# Side-chain changes in a nanobody against a Methanoregula STAS domain

The starting design is a 113-residue nanobody that sits with all three CDR loops against a STAS domain-containing protein from Methanoregula.

Target sequence: MENGNITNERSIIMEIHCTKAPELTIVAITGKLDANTIADFQTSCADLPVMPTVLDLSRLEYMSSSALRALLQLKRDFSKQGAPVVIAGSDGLVDKVLRVSGFEQIFVLFPSVDEAVRVMTRGGG

Starting nanobody: QVQLVESGGGLVQPGRSLRLSCAASGYFFALFSLAWYRQAPGKQRELVASINVNGNKPYADSVKGRFTISRDNGKNTVYLQMNSLKPEDTAVYYCNVIGFDYWGQGTQVTVSS

Folding the sequences together gives this model.
Amino acid sequence: MENGNITNERSIIMEIHCTKAPELTIVAITGKLDANTIADFQTSCADLPVMPTVLDLSRLEYMSSSALRALLQLKRDFSKQGAPVVIAGSDGLVDKVLRVSGFEQIFVLFPSVDEAVRVMTRGGG
Amino acid sequence: QVQLVESGGGLVQPGRSLRLSCAASGYFFALFSLAWYRQAPGKQRELVASINVNGNKPYADSVKGRFTISRDNGKNTVYLQMNSLKPEDTAVYYCNVIGFDYWGQGTQVTVSS
Repeated sequence: MENGNITNERSIIMEIHCTKAPELTIVAITGKLDANTIADFQTSCADLPVMPTVLDLSRLEYMSSSALRALLQLKRDFSKQGAPVVIAGSDGLVDKVLRVSGFEQIFVLFPSVDEAVRVMTRGGG
Repeated sequence: QVQLVESGGGLVQPGRSLRLSCAASGYFFALFSLAWYRQAPGKQRELVASINVNGNKPYADSVKGRFTISRDNGKNTVYLQMNSLKPEDTAVYYCNVIGFDYWGQGTQVTVSS
């Protein structure tokens, strides 16, 4: 088994891109968040600054129960320091999973990153 | 950082009402679920009522029908309206963001003849 082939498939499976602004962080998650990728996601989250955060799920294709637990843990960790975490841009299957799992009771769900940013910067005024 | 300050406590006779207020500083008030807790002497702090980000308002069984939680996002304030007060409601009352590790001084409610 070629080393590069395995590495490339893992990279295609899930990616995280962080955009940092003075008052908030945008964390974009692409691909699948499941038992195969959750450790990489949790490692990336350990490096996140504890500050207001938008989870951009617009490019997320799939979420498992382990992914739901990881998002809840991130919310708990950030809430301990008073930093809000919101979800933006979830669609299709991911949005259905979030709502069936009761996430709208825990996270504010925005239709887009732009809407979340507007609320988070205006709500801070 | 979010800061929360409780007020509105006092000494009242059984059957009377009080309204507690919790003023928040910080610009993310509407993005949090908020709760009132209470702690009587020698007892553990207990959840009394919460108001979740979707507007659901679960209550402890001991206060259902008597207490009402509400929030005013324009004033960054959460309230606890306490009607038909009983001596067993005597406690220090705290508000907090659900999951936040820091607690303020709270506000004392004493229900006594």

Numbering runs sequentially along each chain, without an antibody scheme. Every structure here, and every gain, loss or tie, is a computed estimate rather than a measurement.

In CDR1, the binder's Phe28, Leu31 and Phe32 gather around the target's Pro84, covering a nonpolar patch that includes Pro52, Val86, Val108, Phe110 and Met120. In CDR2, Val53 and Asn54 follow the target's Glu104–Val108 stretch. In CDR3, Phe100 and Asp101 meet a helix end around the target's Lys80. Each step is compared with the working design, meaning the best so far.

## Around the three loops

Step 1, S33Y/I98P, is predicted to weaken binding sharply. The binder's Ser33 only grazes the target's Gln105, as Ile98 does Ser79, yet the variant cannot be placed reliably. Tyrosine may crowd the site, or proline may distort the base of CDR3. The starting design stays.

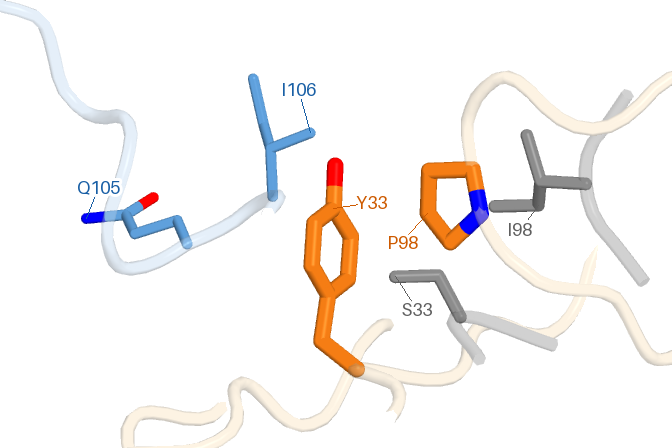
S33Y/I98P near the target's Gln105 and Ile106, with old side chains gray, new ones orange and target residues blue. Only one of the repeated predictions is pictured each time, with dashes for its possible hydrogen bonds; the description keeps to bonds found in a majority of the models.

Step 2 tries N54D/I98L, which is expected to hurt. The binder's Asn54 lies against the target's Glu104 and Gln105, so aspartate could bring like charges together. With no trustworthy model of the variant, and leucine arriving at the same time, that remains a guess. Neither change is kept.

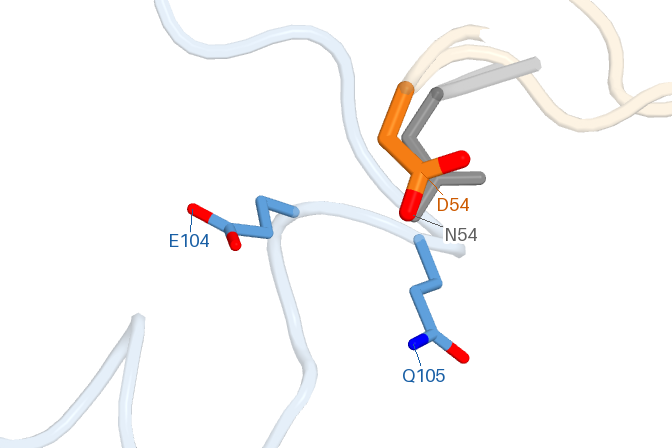
N54D beside the target's Glu104 and Gln105.

In step 3, Y27F/F28Y is predicted to weaken binding and is dropped. The pair moves a hydroxyl from the CDR1 ring touching the target's Gly124 to the ring touching Pro52, Pro84 and Met120. The variant's placement is too uncertain to show which change matters.

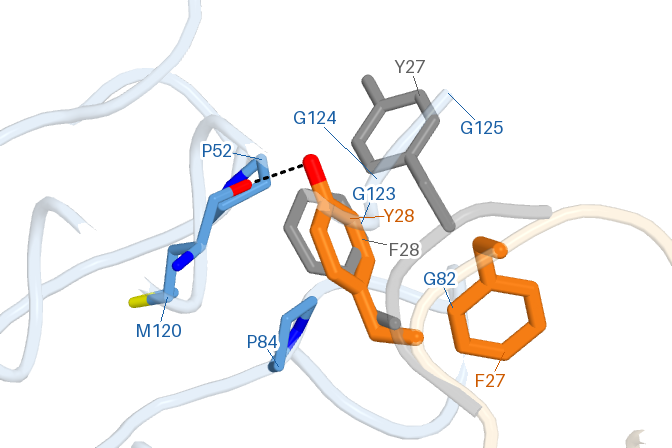
Y27F/F28Y with the target's Pro52, Pro84, Met120 and Gly123–Gly125.

Step 4, D101E, is predicted to strengthen binding. The new CDR3 glutamate retains the contact with the target's Lys80 and adds a hydrogen bond to Gln81, presumably because its extra methylene lets the same charge reach farther. Glu101 joins the working design.

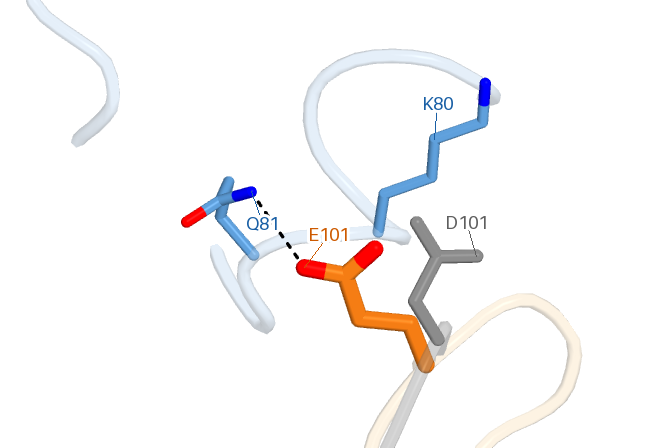
D101E next to the target's Lys80 and Gln81.

With F28Y/G99W in step 5, the expectation is a large gain in binding. The binder's Tyr28 stays against the target's Pro52, Pro84 and Met120 and hydrogen-bonds to the Met120 backbone, though it loses Phe28's contacts with Gly123 and Gly124. In CDR3, where Gly99 only brushed the target, tryptophan rests against Lys75, Arg76, Ser79 and Ile106. Lysine and arginine have long aliphatic stems that can cushion an indole ring. Both changes are carried forward, and their shares of the gain cannot be separated.

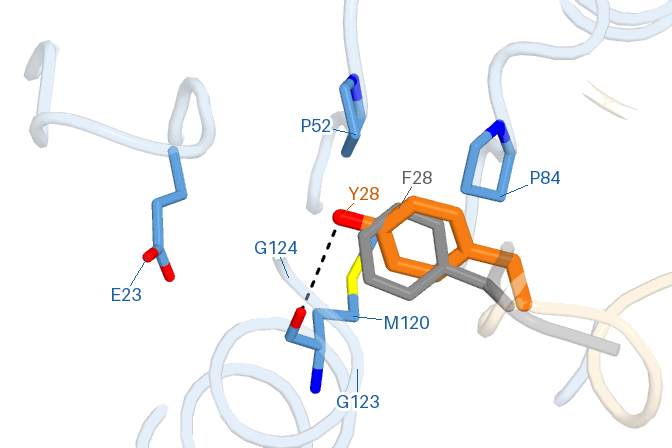
F28Y among the target's Pro52, Pro84, Met120, Gly123 and Gly124.

## The rings of CDR1 and CDR3

Step 6 makes Y27F alone, and it is expected to hurt badly. The binder's Tyr27 lies along the target's Gly123 and Gly124, whereas phenylalanine leaves them and only skims Gly82. The hydroxyl probably suits the exposed backbone of this glycine-rich tail. Tyr27 stays, and its loss may also explain step 3.

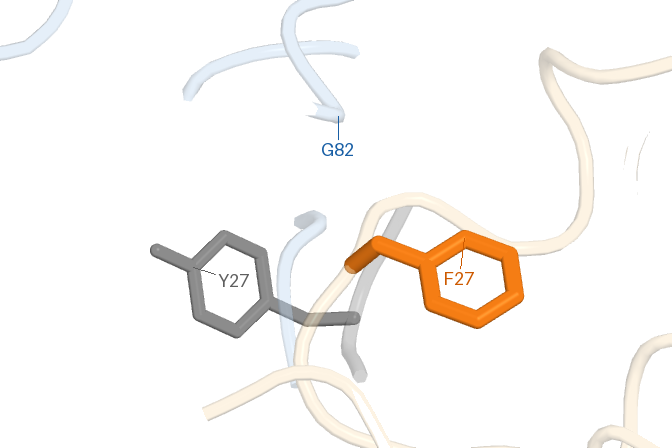
Y27F near the target's Gly82, with the old binder overlaid on the new pose.

For step 7, F100H leaves predicted binding about the same. Histidine keeps the CDR3 contact with the target's Gln81 and gives up Gly82, suggesting that this edge position tolerates a smaller, more polar ring. The working design retains Phe100.

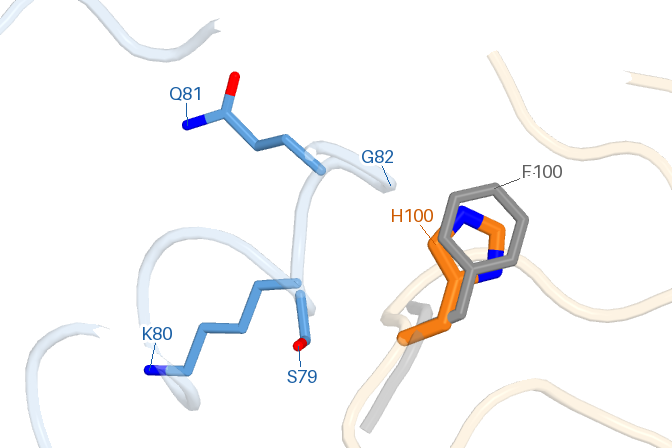
F100H beside the target's Ser79–Gly82.

F32L, in step 8, is predicted to weaken binding greatly and is discarded. The binder's Phe32 covers the target's Gly82, Ala83 and Pro84, while leucine hardly reaches Pro84. Elsewhere, Ser33 and Asn52 lose their hold on the target's Gln105, and Trp99 loses Ile106. The flat ring seems to help seat the other loops too.

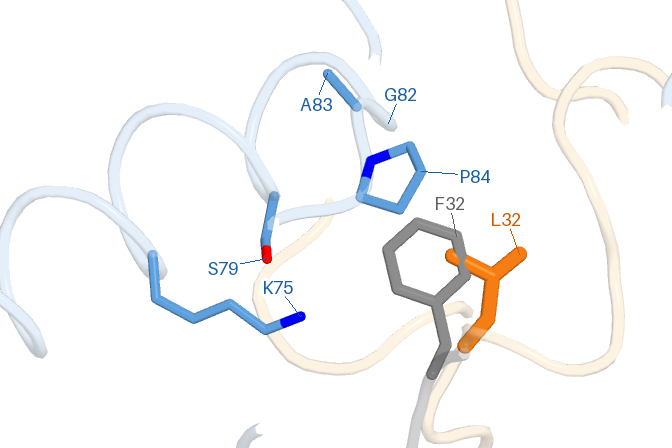
F32L with the target's Ser79, Gly82, Ala83 and Pro84.

Step 9 combines Y28F/N54T/W99L/F100I, and the set is expected to hurt considerably. On the binder, Phe28 lacks the hydrogen bond to the target's Met120, and Thr54 touches Glu104 without Gln105. Leu99 loses Ser79 but gains a hydrogen bond from its own backbone to Arg76, while Ile100 shifts to Ser79 and Lys80. Leu31 also slips off the target's Phe110. No single change can be blamed, and none is kept.

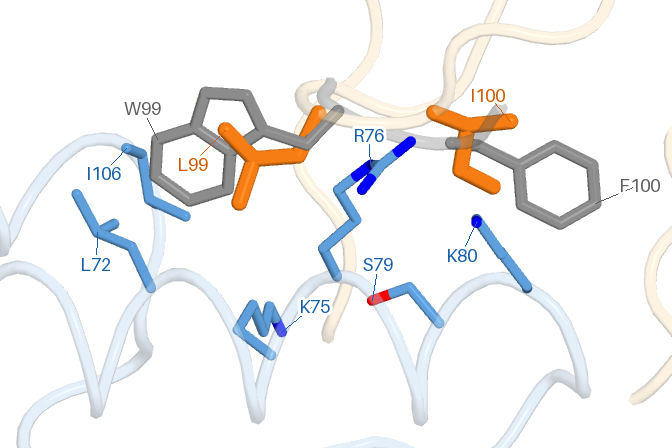
W99L/F100I by the target's Lys75, Arg76, Ser79, Lys80 and Ile106, with the old binder overlaid on the new pose.

## CDR2 and its neighbors

Step 10 is N54K, predicted to weaken binding substantially. Lysine might seem a natural partner for the target's Glu104, and it does still touch Glu104 and Gln105. However, the binder's Ser33 loses its hydrogen bond to the Gln105 backbone, Val53 loses Phe107, and Leu31 loses Met120. The longer side chain may unsettle the surrounding fit, so Asn54 stays.

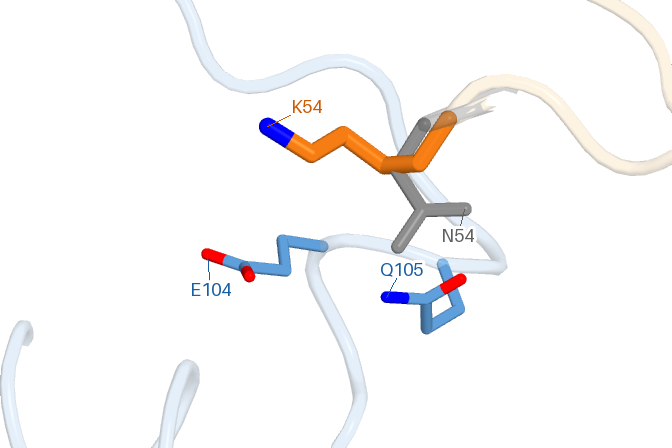
N54K against the target's Glu104 and Gln105.

In step 11, S33G/N56S/F100M/Y102A is expected to help. The binder's Gly33 gives up the hydrogen bond to the target's Gln105 backbone, and Ser56 grazes Gln105 just as asparagine did. Met100 touches Gly82 but no longer Gln81, and position 102 has no lasting contact before or after. These contacts do not explain the gain. All four changes enter the working design.

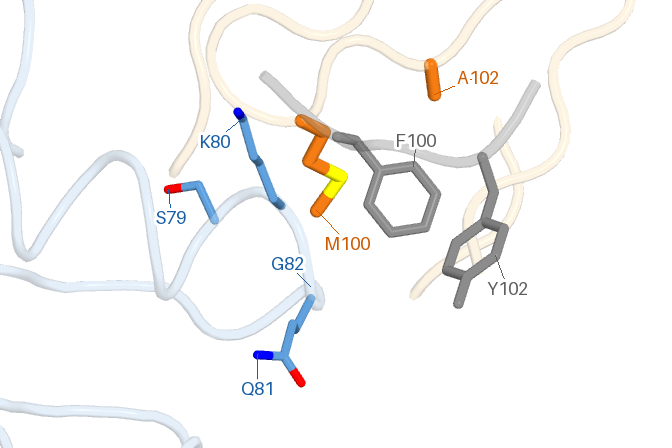
F100M/Y102A near the target's Ser79–Gly82.

Step 12, V53P/W99P, brings a steep predicted loss of binding, with no dependable model of the complex. The binder's Val53 makes a main-chain hydrogen bond with the target's Gln105 and nestles against Ile106, Phe107 and Val108, while Trp99 now covers Leu72, Lys75, Arg76 and Ile106. Proline has no backbone NH and restricts loop shape, so either change could be disruptive. Both are dropped.

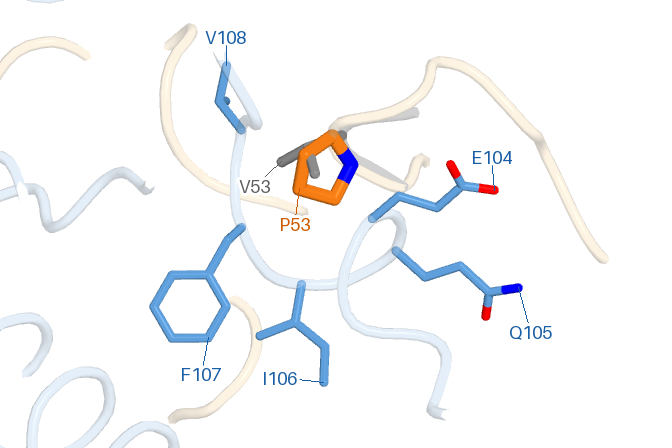
V53P along the target's Glu104–Val108.

N54Y/S56L follows in step 13 and is expected to hurt a great deal. The binder's Tyr54 gains a hydrogen bond to the target's Phe107 backbone, Asn52 gains one to the Gln105 backbone, and Leu56 remains marginal. But Val53 loses its main-chain bond and its packing against Gln105 and Ile106. Added hydrogen bonds apparently cannot make up for dislodging that valine, and the pair is set aside.

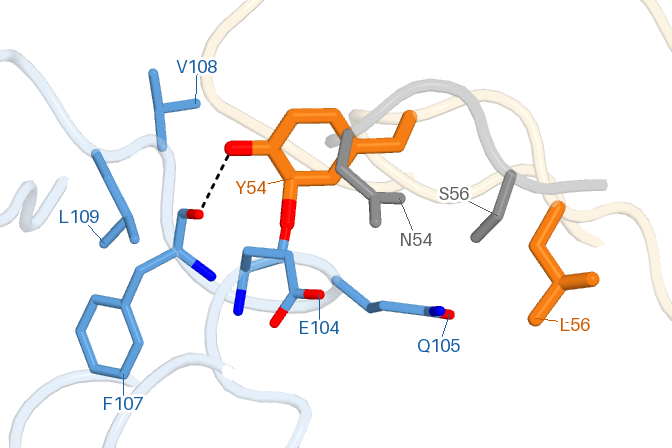
N54Y/S56L with the target's Glu104, Gln105, Phe107 and Val108.

## The helix face and the Pro84 patch

Step 14 introduces W99Q/M100L, which is predicted to weaken binding heavily and is not kept. The variant has no reliable placement. Glutamine removes the broad ring lying on the target's Leu72, Lys75, Arg76 and Ile106, a likelier cause than replacing the methionine beside Gly82, although neither is tested alone.

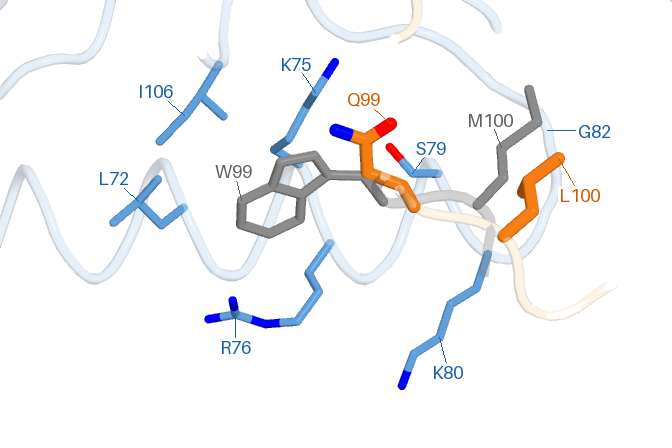
W99Q/M100L with the target's Leu72, Lys75, Arg76, Gly82 and Ile106.

In step 15, Y27F/L31F/F32Y/V53I is expected to hurt severely. The binder's Tyr27 by now hydrogen-bonds to the backbone of the target's Arg122 and Gly123, while Phe27 makes no stable contact. Phe31 reaches Val119 but loses Val86 and Phe110, and Tyr32 keeps Ser79 but loses Pro84. Ile53 holds the main-chain bond to Gln105 without packing against that residue. Y27F was costly alone, so the other changes are hard to judge. The working design stands.

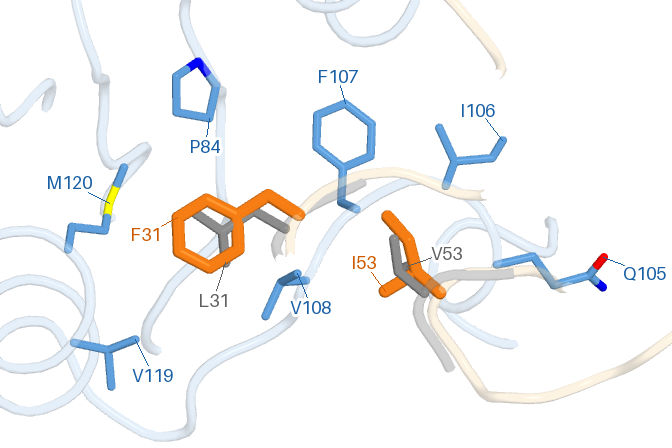
L31F/V53I among the target's Pro84, Gln105–Val108, Val119 and Met120.

Step 16, Y28E/L31K/N54K/E101T, is predicted to weaken binding drastically. No credible pose emerges, but the chemistry suggests reasons: charges replace the two CDR1 side chains covering the target's Pro84 and Met120, and threonine removes the acid beside Lys80. The set also includes N54K, already unfavorable alone. None of it is carried forward.

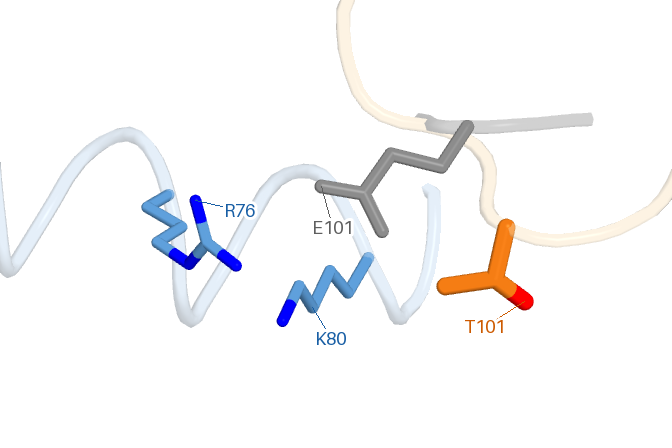
E101T near the target's Arg76 and Lys80, with the variant overlaid on the earlier design's pose.

V53A, in step 17, is expected to hurt. Alanine retains the main-chain bond and the same target neighbors, Gln105 through Val108, but the binder's Tyr28 loses Met120 and Leu31 loses Val108. Valine's extra methyl groups probably fill the site better and help position CDR1, and Val53 remains.

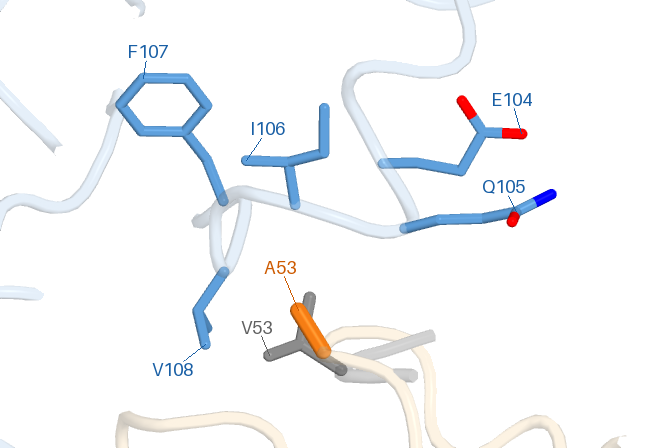
V53A against the target's Glu104–Val108.

For step 18, Y28T/V53I is predicted to weaken binding by a wide margin, and the variant cannot be positioned with confidence. Threonine is probably too short to span the target's Pro52, Pro84 and Met120, while isoleucine might crowd the site beside Ile106. Their effects cannot be told apart, and both are dropped.

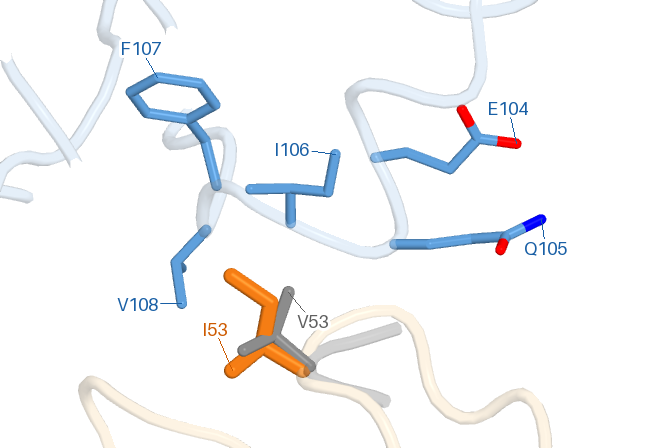
V53I by the target's Glu104–Val108, with the variant overlaid on the earlier design's pose.

Step 19 tries F32R, which is expected to hurt and is left out. Arginine trades the phenylalanine's packing against the target's Ser79 and Pro84 for a hydrogen bond to the Gly82 backbone. The binder's Leu31 also loses Pro84 and Val86. As with F32L, removing the ring seems to loosen the contacts around it.

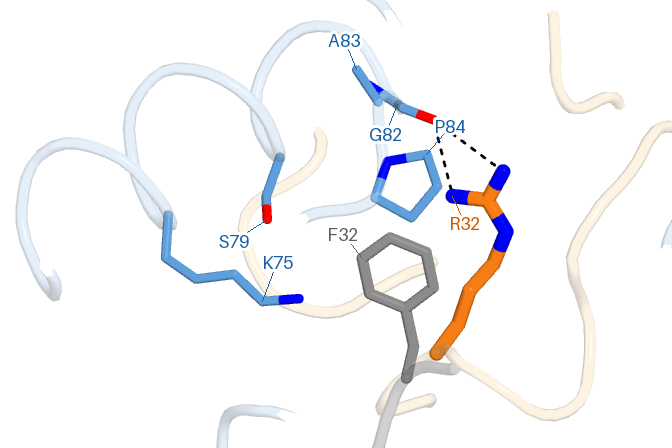
F32R with the target's Ser79, Gly82, Ala83 and Pro84.

## The whole interface

The best design comes from step 11 and carries F28Y/S33G/N56S/G99W/F100M/D101E/Y102A. Its interface is modelled with confidence, and it is predicted to bind far more strongly than the start.

Final nanobody: QVQLVESGGGLVQPGRSLRLSCAASGYYFALFGLAWYRQAPGKQRELVASINVNGSKPYADSVKGRFTISRDNGKNTVYLQMNSLKPEDTAVYYCNVIWMEAWGQGTQVTVSS

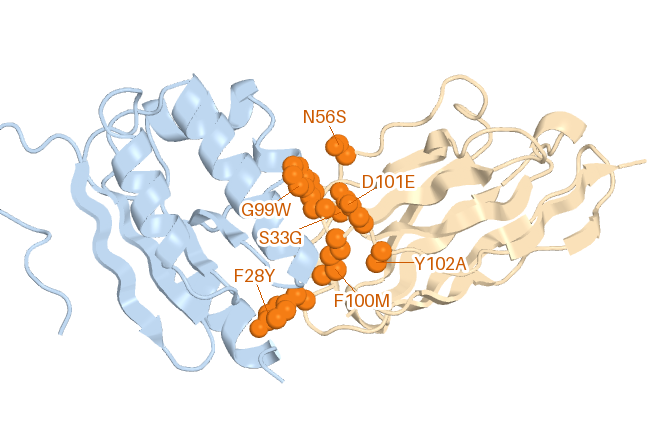
The final complex, with the target pale blue, the binder pale orange and side chains that differ from the start as orange spheres.

The predictions favor a CDR1 that covers the target's Pro84 patch with Tyr28, Leu31 and Phe32, while Tyr27 offers a polar ring to the tail at Arg122 and Gly123. In CDR2, they favor a compact, branched Val53, paired through its backbone with the target's Gln105, and a small neutral Asn54 beside it. In CDR3, they favor a broad aromatic at 99 against the target's Leu72, Lys75, Arg76 and Ile106, and a glutamate at 101 by Lys80. Position 100 appears more forgiving.

The predictions argue against removing the hydroxyl at 27 or the ring at 32, shrinking Val53, or putting lysine at 54. Charges on the nonpolar patch, bulk at 54 and prolines at the interface also look unfavorable, though that evidence comes from combined changes. On this target, a new hydrogen bond is not expected to pay if it costs the packing around Pro84 or Ile106.